Researcher: The target is an AlpA family transcriptional regulator from Lentibacter algarum, and the binder is an antibody Fv.

Target: MSKITYIALDKVLNRVDGSKSTIYAKMGEGLFPSSIKIGDRRVVWIEHEIDAMTRAYLSCPSQEELKAIVKTLETKRLEVEVSDVR

Starting design: VH: QVQLQESGPGLVAPSQSLSITCTVSGFSLSRRRVNWVRQPPGKGLEWLGMIRSSGTTYYNSALKSRLSISKDNSKSQVFLKMNSLHTDDTARYYCARLFISFMDYWGQGTTLTVSS VL: DIVLTQSPASLSASVGETVTITCRASGNVIIFLAWYQQKQGKSPQLLVYYAFFLADGVPSRFSGSGSGTQYSLKINSLQPEDFGSYYCQHGYSTPWTFGGGTKLEIK

A model of the two together, with the target as the first chain:
């Protein structure tokens, strides 16, 4: 909780139990938090956002609820702290 | 390590203005948001407002007309100003760092007494 | 504005007991709910975020649950250090608000 951590796709897939194509499809539909590009080469996700999605899935949310969660998470990204550790 | 510390005048007369300074360390105000929360003696917590890294501010709707939050990134300071003080504004005032929409680190708070 | 109603307002319990504190929101806050602990004379400390996840250093005897408008904080096997006040807070939409608090006292 003390810092914001970025995680790569392989760790995302481990946590949400999905495939690359499924995650990217969900991102396109607003059902999964969008990745962040760091520098020219790295695509990452914010760990707490991925953990929030795992908690949300346990409540069996509707698509509309998921979109609201995702929109809220992405809106709150504004002013994200740069983590000491990635 | 993350730290926040409030400093203020302690005692102020009614109708005057309050100015409290929150000095932060262990993080940058250019990237992190800070909240202000108060707690009257023996009562609960009341969110006052916040300032984003961009400088955009949001306020408690009931107090909005009397509140102003600003910051100085280079000094690592956030400022709370409240005008037209009432005795009901007597409280302990906290600044707190925002993590997502939750307050992960709090200052020790500073007490304001509004009294004739 | 979303109003959070905590119950009970005060609670007496003995060391070793299990207690549950509830927080009802006037609108759906989904999972954007936190719990804070405030010991007498001290600043609040974050216990639970996203309704469920424990903040760093919080003992596993604390647990959060709920969704939508109804949330709970459970404290198993109370310890002497757990006595104090507890507050819920929503972070779904501004303005953010706190519940009225629950004072947990030693019996």
């Amino acid at each position: 909780m003390s810092k914001i951590t970025y995680i790569a796709l392989d760790k995302v897939l481990n946590r949400v139990d999905g495939s690359k194509s499924t995650i990217y499809a969900k991102m396109g539909e607003g059902l999964f938090p969008s990745s962040i590009k760091i520098g020219d080469r790295r695509v990452v996700w914010i760990e707490h956002e991925i953990d929030a999605m795992t908690r949300a899935y346990l409540s069996c949310p509707s698509q509309e609820e998921l979109k609201a969660i995702v929109k809220t998470l992405e809106t709150k990204r504004l002013e994200v702290e740069v983590s000491d550790v990635r | 390590q993350v730290q926040l510390q409030e400093s203020g005048p302690g005692l102020v007369a009614p109708s005057q203005s309050l100015s409290i300074t929150c000095t932060v360390s262990g993080f940058s105000l250019s990237r992190r948001r800070v909240n202000w929360v108060r707690q009257p003696p023996g009562k609960g917590l009341e969110w006052l407002g916040m300032i984003r890294s961009s400088g955009t501010t949001y306020y408690n709707s009931a107090l909005k007309s009397r509140l102003s939050i600003s910051k100085d990134n280079s000094k690592s300071q956030v400022f709370l100003k409240m005008n037209s003080l009432h005795t009901d504004d007597t409280a302990r005032y906290y600044c707190a760092r925002l993590f997502i929409s939750f307050m992960d680190y709090w200052g020790q708070g500073t007490t304001l007494t509004v009294s004739s | 504005d979303i109003v959070l109603t905590q119950s009970p307002a005060s609670l007496s319990a003995s060391v070793g007991e299990t207690v549950t504190i509830t927080c009802r929101a006037s609108g759906n806050v989904i999972i954007f709910l936190a719990w804070y602990q405030q010991k007498q004379g001290k600043s609040p400390q974050l216990l639970v975020y996203y309704a469920f996840f424990l903040a760093d250093g919080v003992p596993s005897r604390f647990s959060g649950s709920g969704s939508g408008t109804q949330y709970s904080l459970k404290i198993n096997s109370l310890q002497p250090e757990d006595f104090g006040s507890y507050y819920c807070q929503h972070g779904y939409s501004t303005p953010w608000t706190f519940g009225g608090g629950t004072k947990l006292e030693i019996k």

How does it sit?

Modeller: Structures and outcomes here are computed, with no affinity measured. Numbering is sequential along each chain; binder residues are marked heavy or light, and the rest are the target's. The light loops cover a helical surface including H48, A52, R55, I69, T72 and L73. Heavy CDR3 reaches H48, K76 and the N-terminus, while heavy arginines pair with E79 and E81.

Researcher: Light I30 touches I69, and light F32 lies against T72, L73 and K76. What about light I30V with light F32Y?

Modeller: The pair is predicted to be damaging, and the candidate cannot be placed reliably. Trimming one hydrophobic side chain or adding a hydroxyl to the other may spoil the fit.

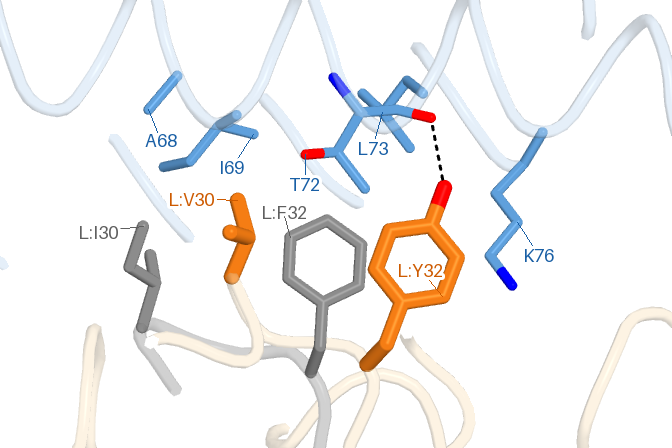
Light I30V and F32Y beside I69, T72, L73 and K76, with old side chains gray, new ones orange and target residues blue. Here and below, any dashes link polar atoms that lie close in one sampled model; some don't hold up in repeat predictions, and the text doesn't count them.

Researcher: Heavy I51G changes a residue without lasting contact, and light Y92L one that grazes T72 and K76.

Modeller: This is predicted to be advantageous and becomes the parent, the design to beat. Light L92 meets T72 and hydrogen-bonds to K76 through its own backbone. Leucine may nestle closer than tyrosine, though the glycine could contribute.

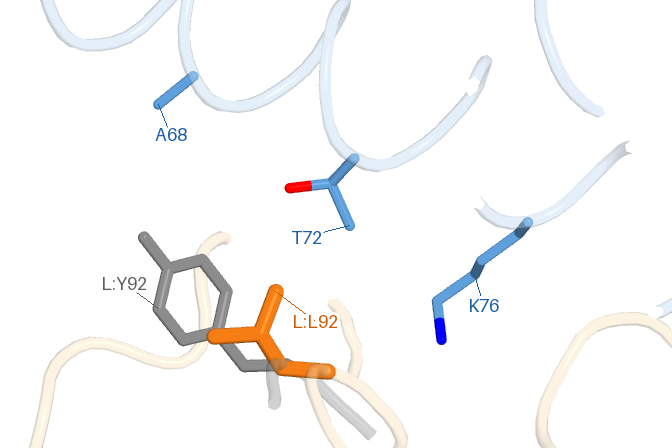
Light Y92L near T72 and K76.

Researcher: Heavy Y58 rests on E79 and light I31 on A52. What do heavy Y58D and light I31R do?

Modeller: They are predicted to be damaging, leaving no dependable pose. Like charges may repel: aspartate near E79, arginine near R55.

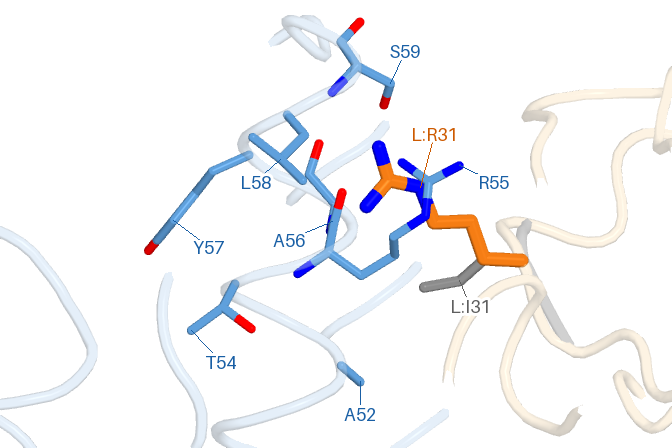
Light I31R near A52 and R55, overlaid on the parent's pose.

Researcher: Heavy D104 hydrogen-bonds to S2, and light F53 contacts D51 and R55. Suppose we take heavy D104E and light F53L?

Modeller: Predicted to be advantageous, both carry forward. Heavy E104 lies against M1 and S2, and light L53 keeps both partners. The pose shifts, bringing heavy F99 onto H48, heavy I100 onto K76 and light I31 from A52 to I69. That reseating may explain the gain.

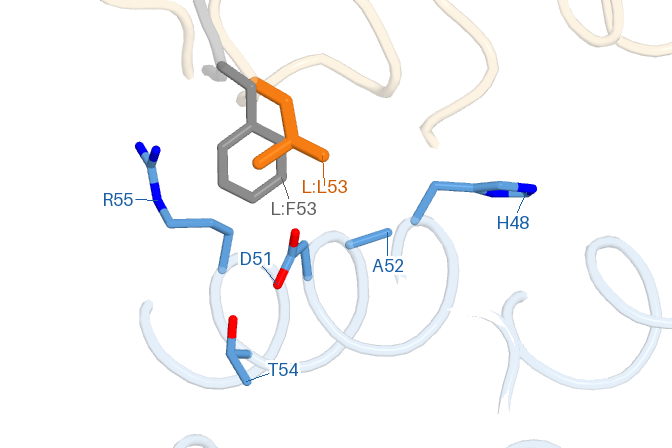
Light F53L beside D51 and R55.

Researcher: Heavy R31 skims E81, S83 and D84, while light I30 sits on A68 and I69. And with heavy R31S and light I30L?

Modeller: The candidate is predicted to be strongly advantageous and is the new parent. Heavy S31 only brushes E81, and light L30 keeps the same partners. Hydrogen bonds appear from heavy S101 to K76 and from the light G68 backbone to E65. Leucine's shape may seat the light chain better, but neither mutation is isolated.

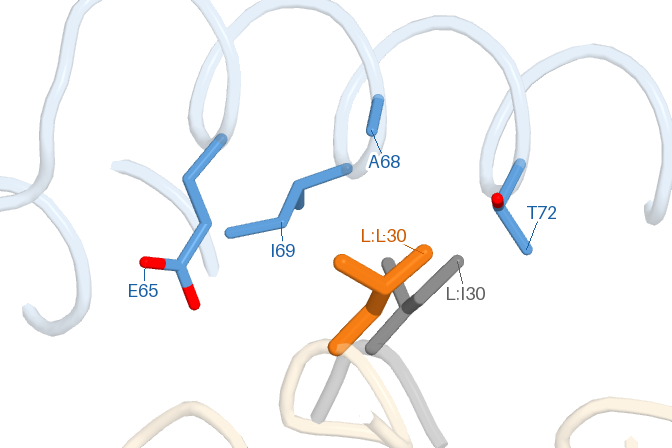
Light I30L beside A68 and I69.

Researcher: Heavy S30 grazes E81 through S83, and heavy S53 grazes E81. How do heavy S30N and S53H fare?

Modeller: They are predicted to be tolerated, without displacing the parent. Heavy N30 has no lasting contact and heavy H53 reaches V80, a gain perhaps offset by losing the E65 bond.

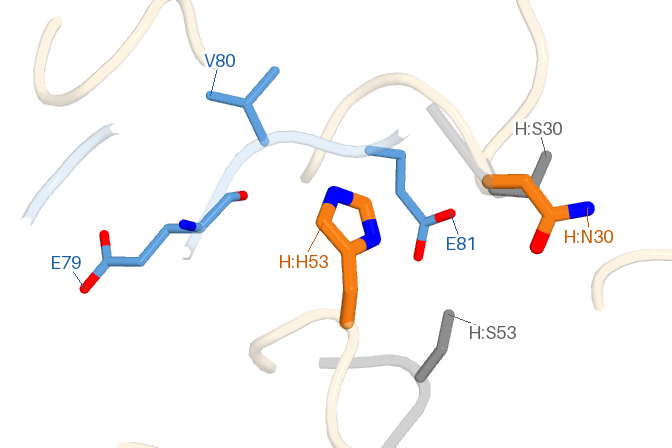
Heavy S53H and S30N near V80 and E81, with the parent overlaid on the new pose.

Researcher: Heavy E104N replaces a residue brushing S2, and light L92P the one holding T72 and K76.

Modeller: Together they are predicted to be severely damaging. Heavy N104 still brushes S2, but light P92 hardly reaches either partner, and light F32 loses K76. Proline lacks a backbone NH and constrains the loop, which could explain the lost hydrogen bond.

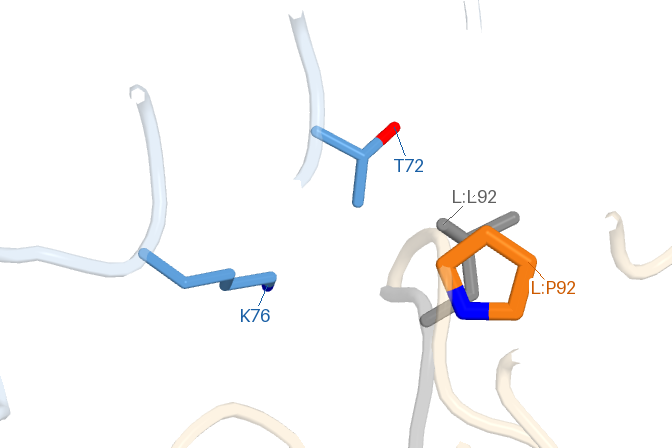
Light L92P near T72 and K76.

Researcher: Light F52 covers R55 and A56, its backbone bonding to R55. What if light F52Q accompanies heavy S30M, at the serine skimming E81 through S83?

Modeller: That is predicted to be damaging. Heavy M30 finds no stable partner. Light Q52 hydrogen-bonds to S59 and the R55 backbone, but A56 is uncovered and the E65 bond from light G68 goes. Polar bonds may not repay the lost ring.

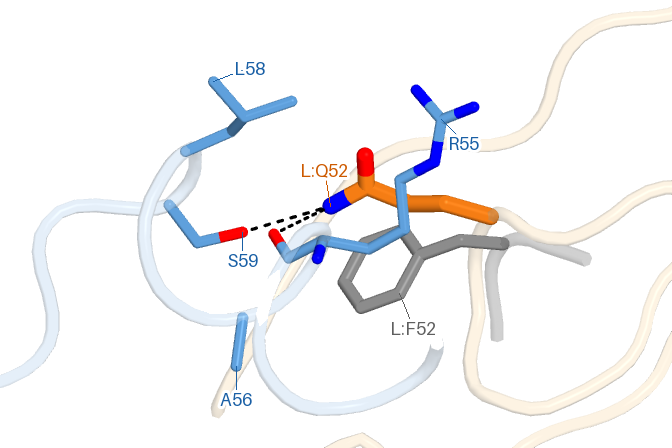
Light F52Q near R55, A56 and S59.

Researcher: Heavy R33 leans on E81 and heavy F99 on H48. What about heavy R33K and F99N?

Modeller: The combination is predicted to be very damaging. Heavy K33 adds a salt bridge to E79, and heavy N99 bonds to the M1 backbone instead of covering H48. Aromatic packing there may be worth more than either addition.

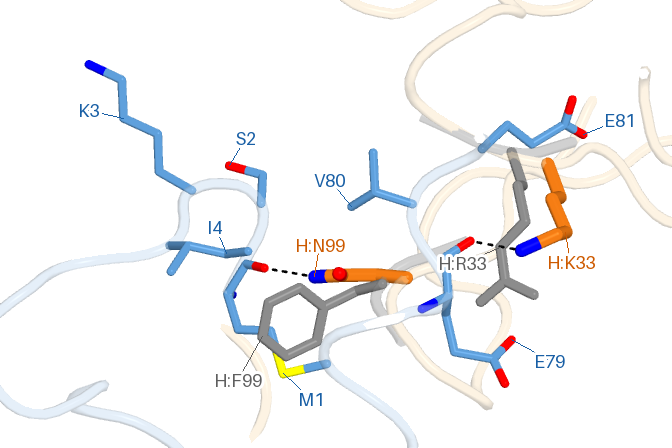
Heavy F99N and R33K near M1, E79 and E81.

Researcher: Heavy F99Q changes that same H48 contact, alongside heavy E104D at the residue grazing S2.

Modeller: This candidate is predicted to be damaging. Heavy Q99 bonds to the M1 and S2 backbone, heavy D104 skims both, and the bond from heavy S101 to K76 disappears. Again an amide abandons H48, though reverting the glutamate may also cost.

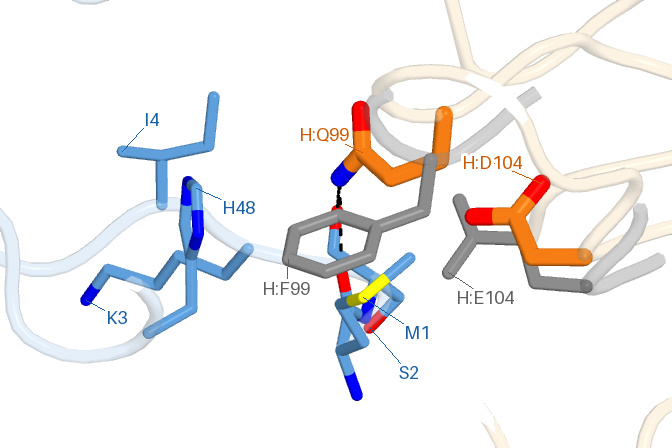
Heavy F99Q and E104D near M1, S2 and H48.

Researcher: Heavy S101 hydrogen-bonds to K76. Light Y50 bonds to H48 and fits against H48, A52 and L73. What follows from heavy S101W and light Y50N?

Modeller: They are predicted to be severely damaging. Heavy W101 touches K76 without bonding, and light N50 scarcely reaches H48 and A52. Asparagine is probably too short to bridge the helices, and tryptophan may crowd the site.

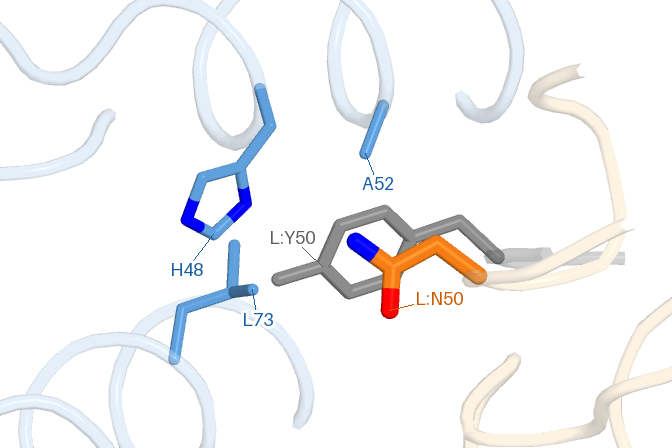
Light Y50N near H48, A52 and L73.

Researcher: Light D56 bonds to the M1 backbone, and light L92 holds T72 and K76. How about light D56G and L92R?

Modeller: The pair is predicted to be damaging. Light G56 lets go of M1; light R92 keeps the backbone bond but loses T72. A positive charge beside K76 may also be unfavorable.

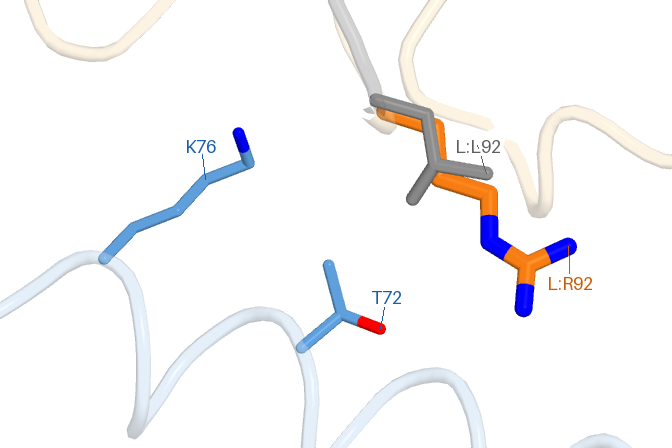
Light L92R near T72 and K76.

Researcher: Heavy S53 brushes E81, and light L53 rests on D51. And heavy S53G with light L53I?

Modeller: These small mutations are predicted to be highly damaging. Heavy G53 loses touch. Light I53 contacts D51 and R55, yet neighboring light F52 loses A56 and its bond to R55. Branching near the backbone may distort that loop, though the glycine could share responsibility.

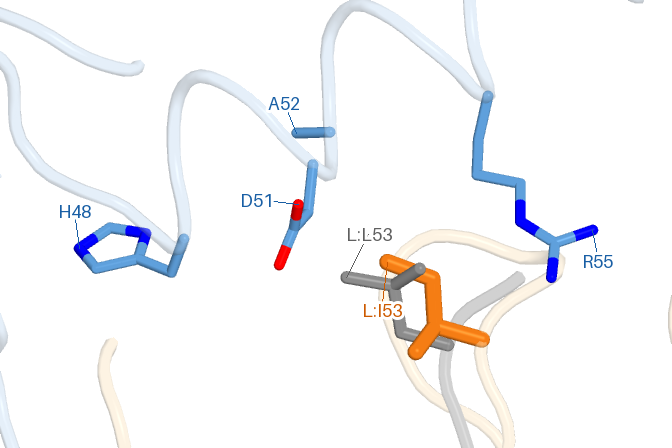
Light L53I beside D51 and R55.

Researcher: Heavy R52 only grazes E81, and heavy Y105 only S2. What about heavy R52Y and Y105K?

Modeller: They are predicted to be tolerated, and the parent stays. Heavy Y52 lies against E79 and bonds to its backbone, while heavy K105 has no lasting contact. Both positions seem peripheral.

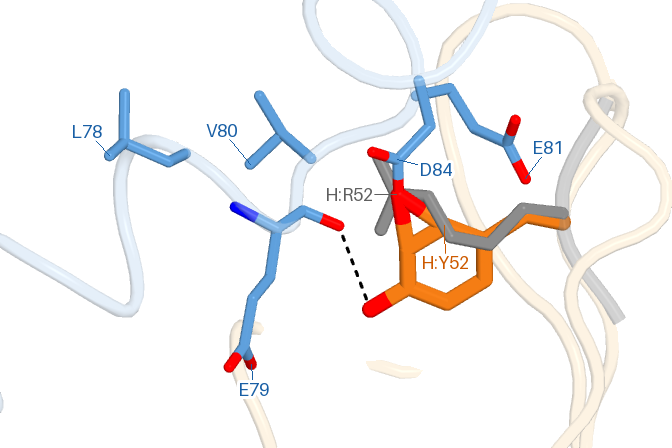
Heavy R52Y near E79 and E81.

Researcher: Light N28 skims E65, and light F32 spans T72, L73 and K76. What happens with light N28G and F32N?

Modeller: The change is predicted to be neutral and is not kept. Light G28 loses touch and light N32 hydrogen-bonds to T72. Heavy F99 leaves H48 for I4, and light Y50 loses A52 and its H48 bond. A new salt bridge from heavy R52 to E79 may compensate, but the contacts don't fully explain this.

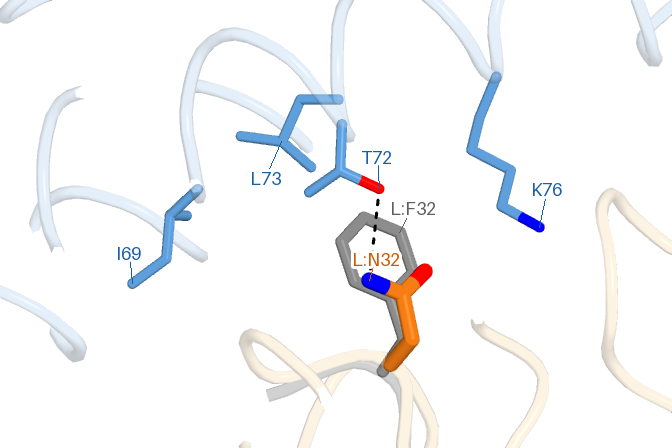
Light F32N near T72, L73 and K76.

Researcher: Heavy S31 brushes E81, while light Y50 engages H48, A52 and L73. How do heavy S31P and light Y50A fare?

Modeller: They are predicted to be severely damaging, with no trustworthy pose. Alanine presumably leaves a gap where tyrosine sat, and proline may strain the heavy loop.

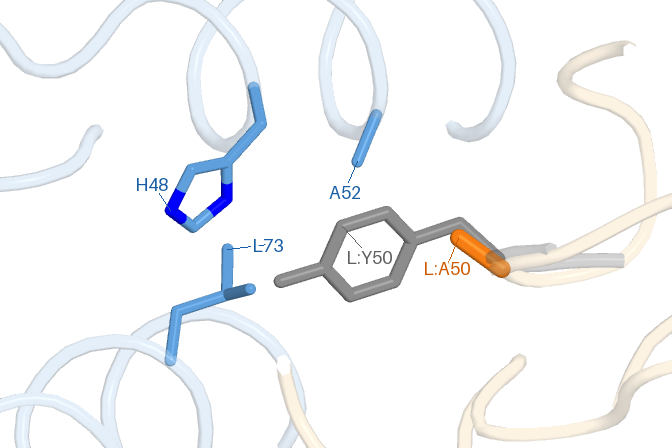
Light Y50A near H48, A52 and L73, overlaid on the parent's pose.

Researcher: Which design comes out best?

Modeller: The parent carrying heavy R31S, I51G and D104E with light I30L, F53L and Y92L. It is predicted to be far better than the start, with a confidently modelled interface.

Final design: VH: QVQLQESGPGLVAPSQSLSITCTVSGFSLSSRRVNWVRQPPGKGLEWLGMGRSSGTTYYNSALKSRLSISKDNSKSQVFLKMNSLHTDDTARYYCARLFISFMEYWGQGTTLTVSS VL: DIVLTQSPASLSASVGETVTITCRASGNVLIFLAWYQQKQGKSPQLLVYYAFLLADGVPSRFSGSGSGTQYSLKINSLQPEDFGSYYCQHGLSTPWTFGGGTKLEIK

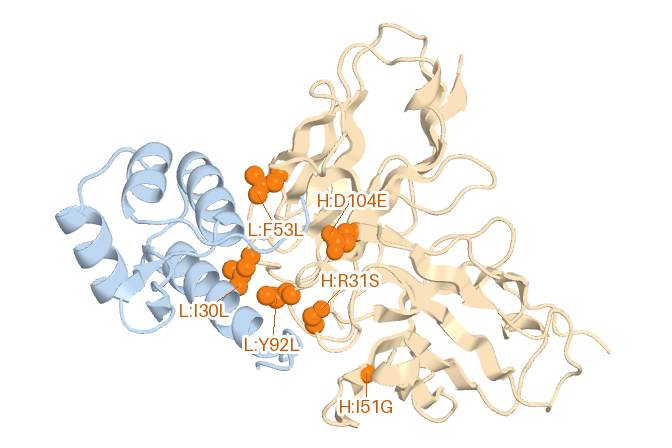
The final complex, target pale blue and binder pale orange, with side chains that differ from the start as orange spheres.

Researcher: So what does this target want?

Modeller: Mutations come in pairs, so individual preferences are inferences. The predictions favor largely hydrophobic cover of the helices: tyrosine at light 50 across H48, A52 and L73, and phenylalanine at heavy 99 on H48 and at light 52 on R55 and A56. They favor leucine at light 30 on A68 and I69, at light 53 on D51 and at light 92 on T72. Hydrogen bonds complete the fit, from heavy S101 and the light G91 and L92 backbones to K76, and from light D56 to M1. Light 32 can accept asparagine, and extra contacts around E79 and V80 bring no evident gain. The predictions argue against shrinking light Y50, amides at heavy 99 or light 52, isoleucine at light 53, proline at light 92, and arginine facing R55 or K76.